Target, a DUF192 domain-containing protein from Candidatus Levybacteria (possibly a single domain of it): MYNEIMIKNISKNTIISMDFNLLKDFWNKSKGLINSNIPKTIVFYTRFGIHTFGMKYPIDVIVADKKFKVIAISESLKPNRIFLWKKKGNLVIELEKDVILKTQTEINDFLELNL

Starting binder, a nanobody (VHH): QVQLQESGGGLVQAGGSLRLSCAASEHNPSTSYMGWFRQAPGKEREFVAAISLSGGRTYYADSVKGRFTISRDNAKRTQYLQMSSLKPEDTAVYYCAAMRGNTDDVIDLEPLYWGQGTQVTVSS

The site centres on the target strand Ile82 to Leu84, flanked by positively charged Arg81 and Lys86, with Phe48 and Phe53 extending its hydrophobic surface. The binder's CDR3 pairs with this strand through backbone hydrogen bonds, while CDR2 and framework residues cover the surrounding side chains. Numbering is sequential along each chain and follows no antibody scheme. All structures and outcomes are computed predictions, and binding has not been measured.

## Variant 1

Mutating binder isoleucine 107 to arginine, leucine 109 to phenylalanine and glutamate 110 to glutamine gives a variant that ranks far lower than the starting design, which remains the reference. The original Ile107 and Leu109 pair with and rest against target Leu84 and Ile82, and Glu110 forms a salt bridge with target Arg81. The variant cannot be placed reliably, and no single mutation can be blamed.

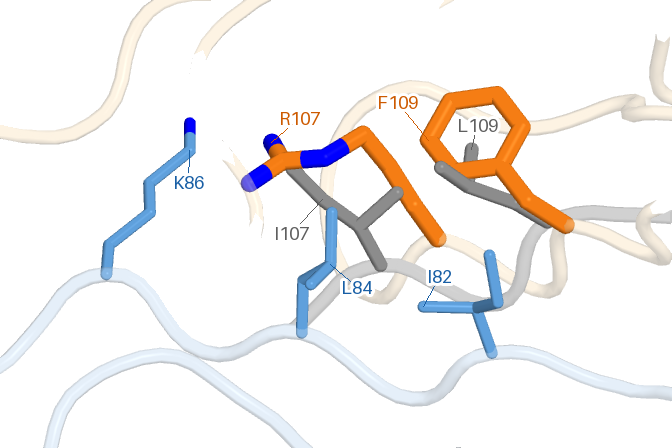
Leucine 109 to phenylalanine and isoleucine 107 to arginine near target Ile82, Leu84 and Lys86, with old side chains gray, new ones orange and target residues blue. The close-ups each come from a single predicted structure, whose polar contacts are dashed; the text counts only contacts that most of the models share.

## Variant 2

Aspartate 104 to arginine, in CDR3, ranks lower and is dropped. Asp104 hydrogen-bonds to target Lys86 through its backbone, whereas the variant yields no dependable complex. A positive charge near that lysine may be unfavourable.

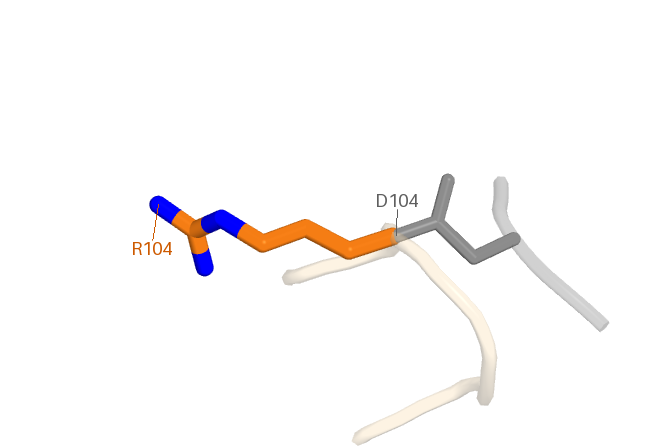
Aspartate 104 to arginine, with no target residue close enough to draw.

## Variant 3

Arginine 57 to tyrosine with aspartate 104 to glycine ranks higher and becomes the reference. In CDR2, Arg57 lies against the like-charged target Lys86, while Tyr57 makes no consistent contact here. Gly104 keeps the backbone bond to Lys86, and binder Tyr59 leaves target Phe48. Relief of repulsion is a plausible cause, although neither mutation is tested alone.

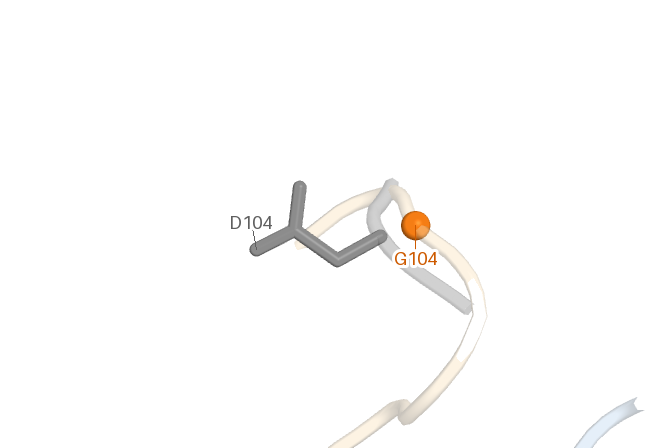
Aspartate 104 to glycine, with no target residue in drawing range.

## Variant 4

With tyrosine 59, glycine 104 and isoleucine 107 each mutated to tryptophan, the design ranks far lower and is discarded. In the reference, Tyr59 and Ile107 lie against target Leu84, and Gly104 bonds to target Lys86. No reliable arrangement emerges for the variant, perhaps because the large rings together crowd the strand.

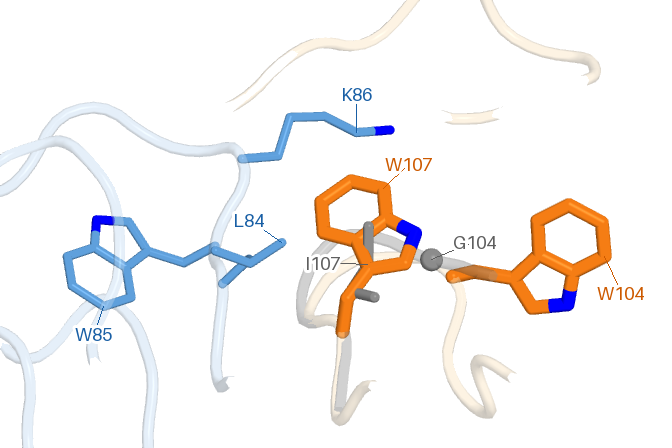
Isoleucine 107 and glycine 104 to tryptophan, beside target Leu84, Trp85 and Lys86.

## Variant 5

Glycine 104 to glutamate ranks far lower, so glycine stays. The backbone bond to target Lys86 gives way to a glancing contact, although binder Val106 gains packing against target Trp85. Since arginine also fares poorly here, loop geometry may matter more than charge.

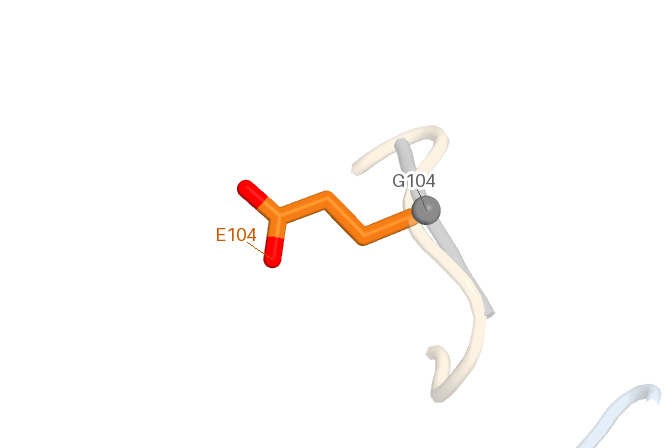
Glycine 104 to glutamate, with no target residue near enough to show.

## Variant 6

The CDR2 mutation glycine 55 to aspartate ranks higher and is carried forward. Neither residue contacts the target consistently, so direct contacts do not explain the gain. Longer-range attraction to target Lys86 is one possibility.

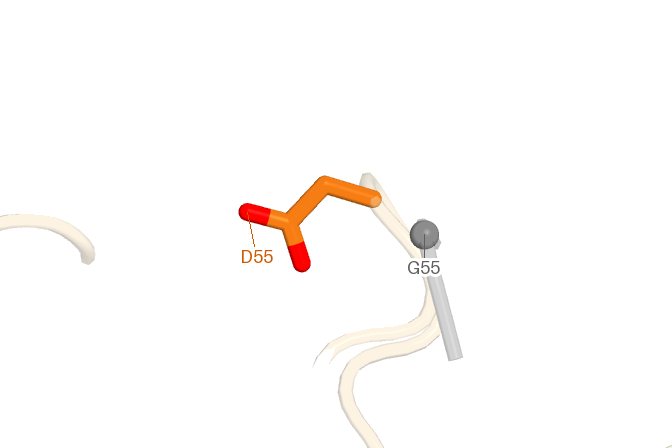
Glycine 55 to aspartate, with no target residue close enough to draw.

## Variant 7

Combining tyrosine 57 to glycine, isoleucine 107 to valine and glutamate 110 to threonine ranks far lower, and the reference stands. Tyr57 now rests against target Lys86, a contact that glycine loses. Val107 preserves the strand pairing, while Thr110 replaces the salt bridge to target Arg81 with a hydrogen bond. These losses may outweigh the packing gained between binder Trp114 and target Phe53.

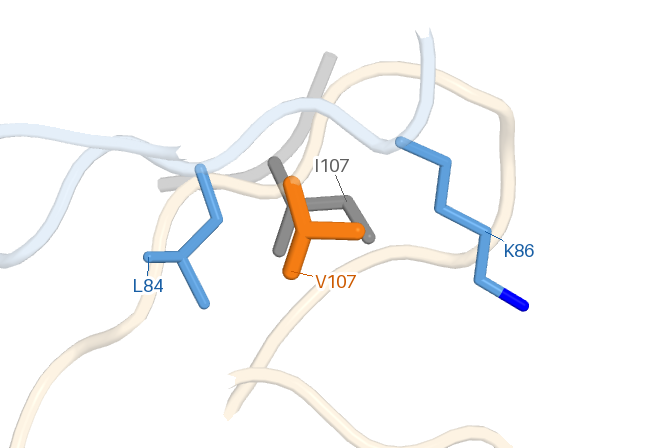
Isoleucine 107 to valine, beside target Leu84 and Lys86.

## Variant 8

Valine 106 to glycine ranks higher and gives the new reference. Val106 sits against target Ala72 and Phe83, which Gly106 only grazes. Neighbouring Asp105, however, moves its backbone pairing from target Lys86 to Ile73 and settles against the target's Ile73 and Ile107. Binder Phe47 loses contact with target Ile82. Glycine's flexibility probably lets CDR3 adopt a better-fitting path.

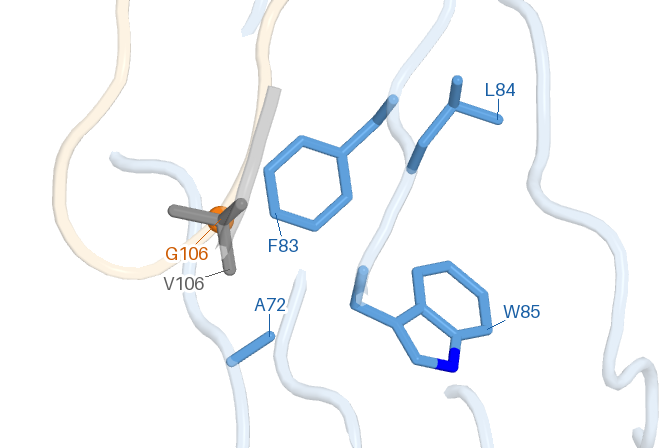
Valine 106 to glycine, near target Ala72, Phe83, Leu84 and Trp85.

## Variant 9

Threonine 31 to isoleucine ranks about level with the reference and is not retained. This CDR1 position has no consistent target contact with either side chain. Binder Phe47 gains contact with target Phe48, without evident benefit.

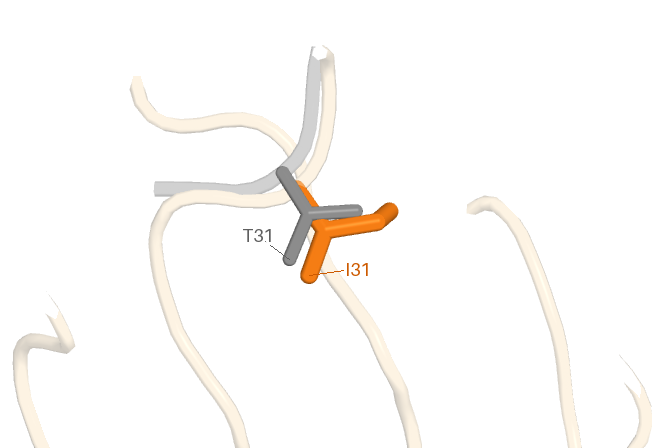
Threonine 31 to isoleucine, with no target residue in drawing range.

## Variant 10

Pairing proline 29 to serine with threonine 31 to isoleucine leaves the ranking essentially unchanged, and neither is kept. Both CDR1 positions lack lasting target contacts before and after, consistent with a peripheral role.

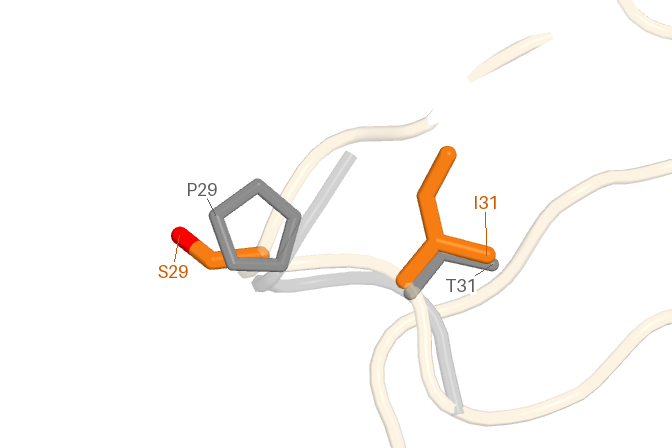
Proline 29 to serine and threonine 31 to isoleucine, with no target residue near enough to show.

## Variant 11

Tyrosine 57 to threonine with glutamate 110 to threonine ranks far lower and is discarded. Thr57 loses the packing against target Lys86. Thr110 hydrogen-bonds to target Arg81, but the salt bridges to that arginine from binder positions 108 and 110 disappear. Framework Phe47, Asp62 and Trp114 gain contacts, apparently too little to compensate.

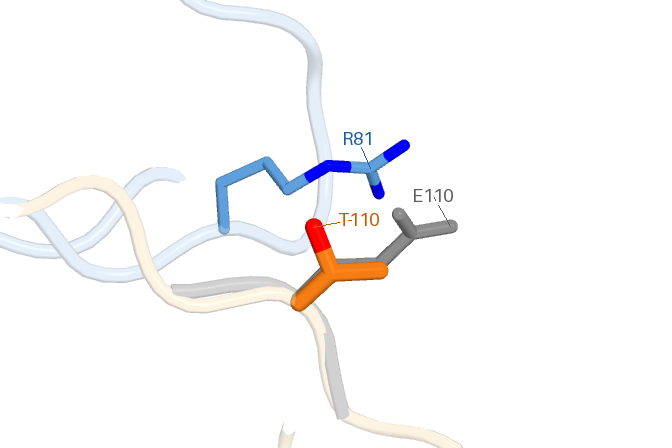
Glutamate 110 to threonine, beside target Arg81.

## Variant 12

A variant carrying aspartate 55 to serine, aspartate 105 to asparagine and leucine 109 to tyrosine ranks far lower and is dropped. In the current reference, Asp55 forms a salt bridge with target Lys86, Asp105 pairs with target Ile73, and Leu109 covers target Ile82 and Leu84. The variant's placement is uncertain. Lost negative charge and a bulkier, more polar residue at 109 could both contribute.

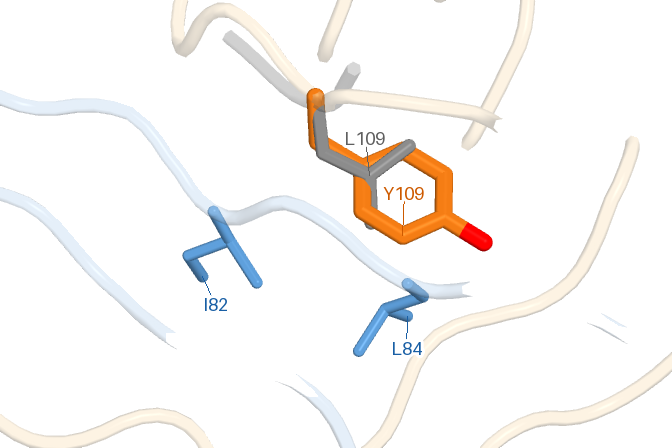
Leucine 109 to tyrosine, beside target Ile82 and Leu84.

## Variant 13

On its own, proline 29 to serine ranks about the same, leaving the reference in place. Neither residue engages the target steadily. Binder Phe47 regains target Ile82 and binder Asp62 hydrogen-bonds to target Thr46, with no apparent effect.

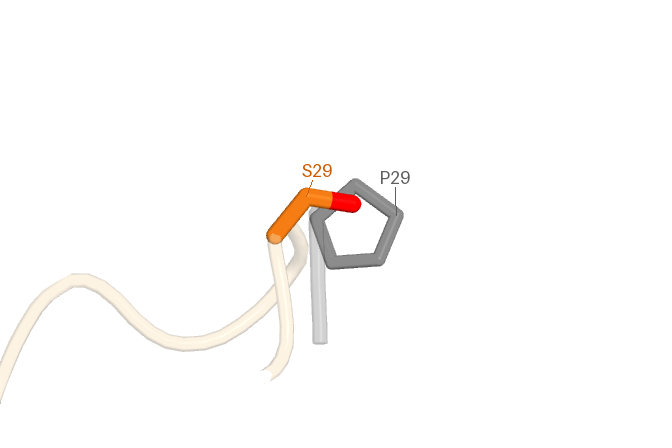
Proline 29 to serine, with no target residue close enough to draw.

## Variant 14

Together, proline 29 to serine, alanine 50 to valine and asparagine 102 to threonine rank higher, and all are carried forward. Val50 in CDR2 brushes target Leu84, where alanine had no consistent contact. Thr102 gives up a marginal contact with target Arg81, and Ser29 stays uninvolved.

Binder Phe47 gains packing against target His51 and Ile82, as does binder Tyr57 against target Leu84. Binder Tyr59, Asp62 and Ile107 lose packing against target Lys86, Phe48 and Leu84, respectively. Because Ser29 alone is neutral, repacking driven by the other mutations seems likely, but their contributions cannot be separated.

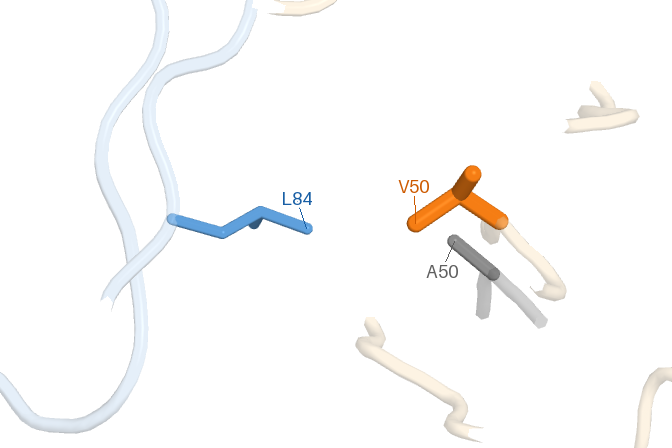
Alanine 50 to valine, beside target Leu84.

## Variant 15

Leucine 109 to glycine ranks far lower, so leucine stays. The backbone bond to target Ile82 survives, but the packing against target Ile82 and Leu84 is lost. Binder Asp105 also leaves target Ile73 for a salt bridge with target Lys87. This single mutation suggests that the strand pairing needs hydrophobic side-chain support.

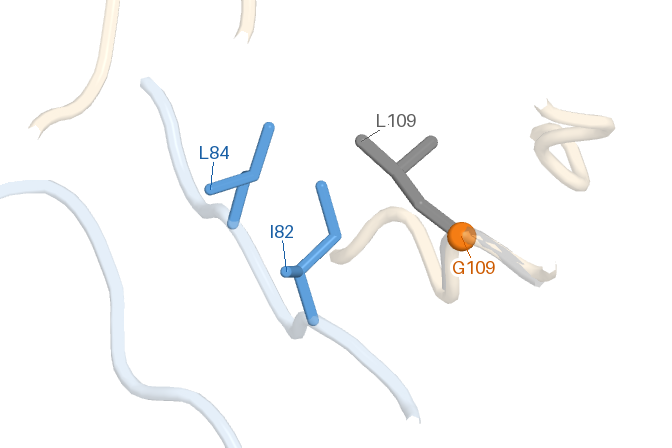
Leucine 109 to glycine, beside target Ile82 and Leu84.

## Variant 16

With tyrosine 57 to alanine and aspartate 105 to arginine, the design ranks far lower and is not kept. The binder docks differently, with Ala57 lacking the tyrosine's contacts to target Leu84 and Lys86. Arg105 abandons target Ile73, instead bonding to the backbone of target Lys40 and lying against target Ile42. Either mutation could be responsible for the shift.

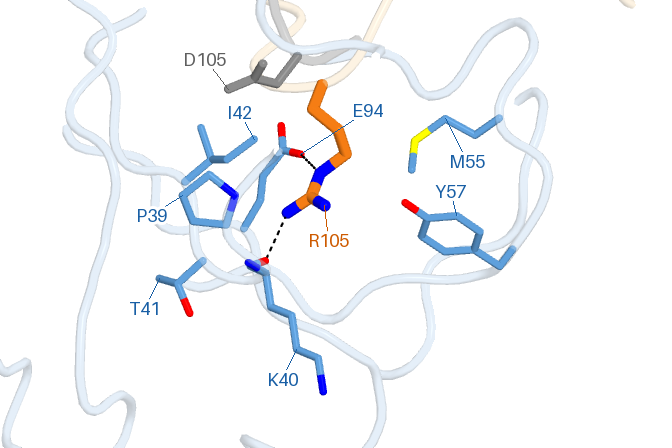
Aspartate 105 to arginine, with the old binder overlaid on the new pose, near target Pro39, Lys40, Thr41 and Ile42.

## Final design

Variant 14 is the best overall, ranking far higher than the start with a confidently predicted interface. It carries Ser29, Val50, Asp55, Tyr57, Thr102, Gly104 and Gly106.

Final sequence: QVQLQESGGGLVQAGGSLRLSCAASEHNSSTSYMGWFRQAPGKEREFVAVISLSDGYTYYADSVKGRFTISRDNAKRTQYLQMSSLKPEDTAVYYCAAMRGTTGDGIDLEPLYWGQGTQVTVSS

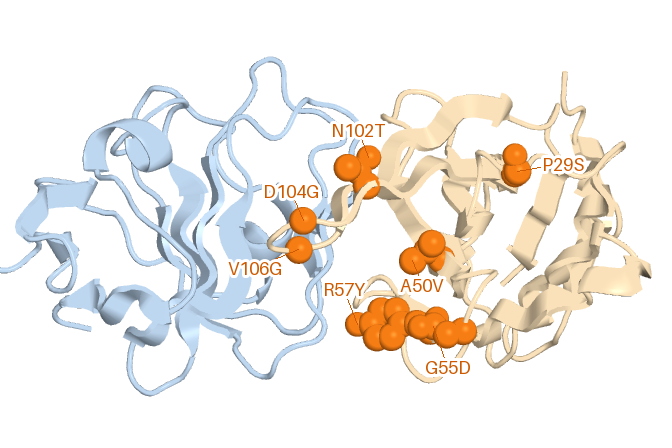
The final complex, with the target pale blue, the binder pale orange and side chains that differ from the start as orange spheres.

The predictions favour a binder whose CDR3 backbone pairs with target Ile73, Leu84 and Ile82 through positions 105, 107 and 109. Leucine suits 109, and glycines at 104 and 106 appear to help the loop fit. Around this core, binder Phe37, Phe47, Tyr57, Tyr59 and Pro111 cover the hydrophobic surface formed by target Phe48, Phe53, Ile82 and Leu84. Acidic side chains are favoured at the edges, with binder Asp55 facing target Lys86 and binder Asp108 and Glu110 facing target Arg81.

Single mutations argue against glycine at binder position 109 and against arginine or glutamate at 104. Combined mutations argue, less directly, against aromatics at 109, large residues at 107, arginine at 57 or 105, small residues at 57 and loss of the charge at 110. The mutations tried at CDR1 positions 29 and 31 make little predicted difference by themselves.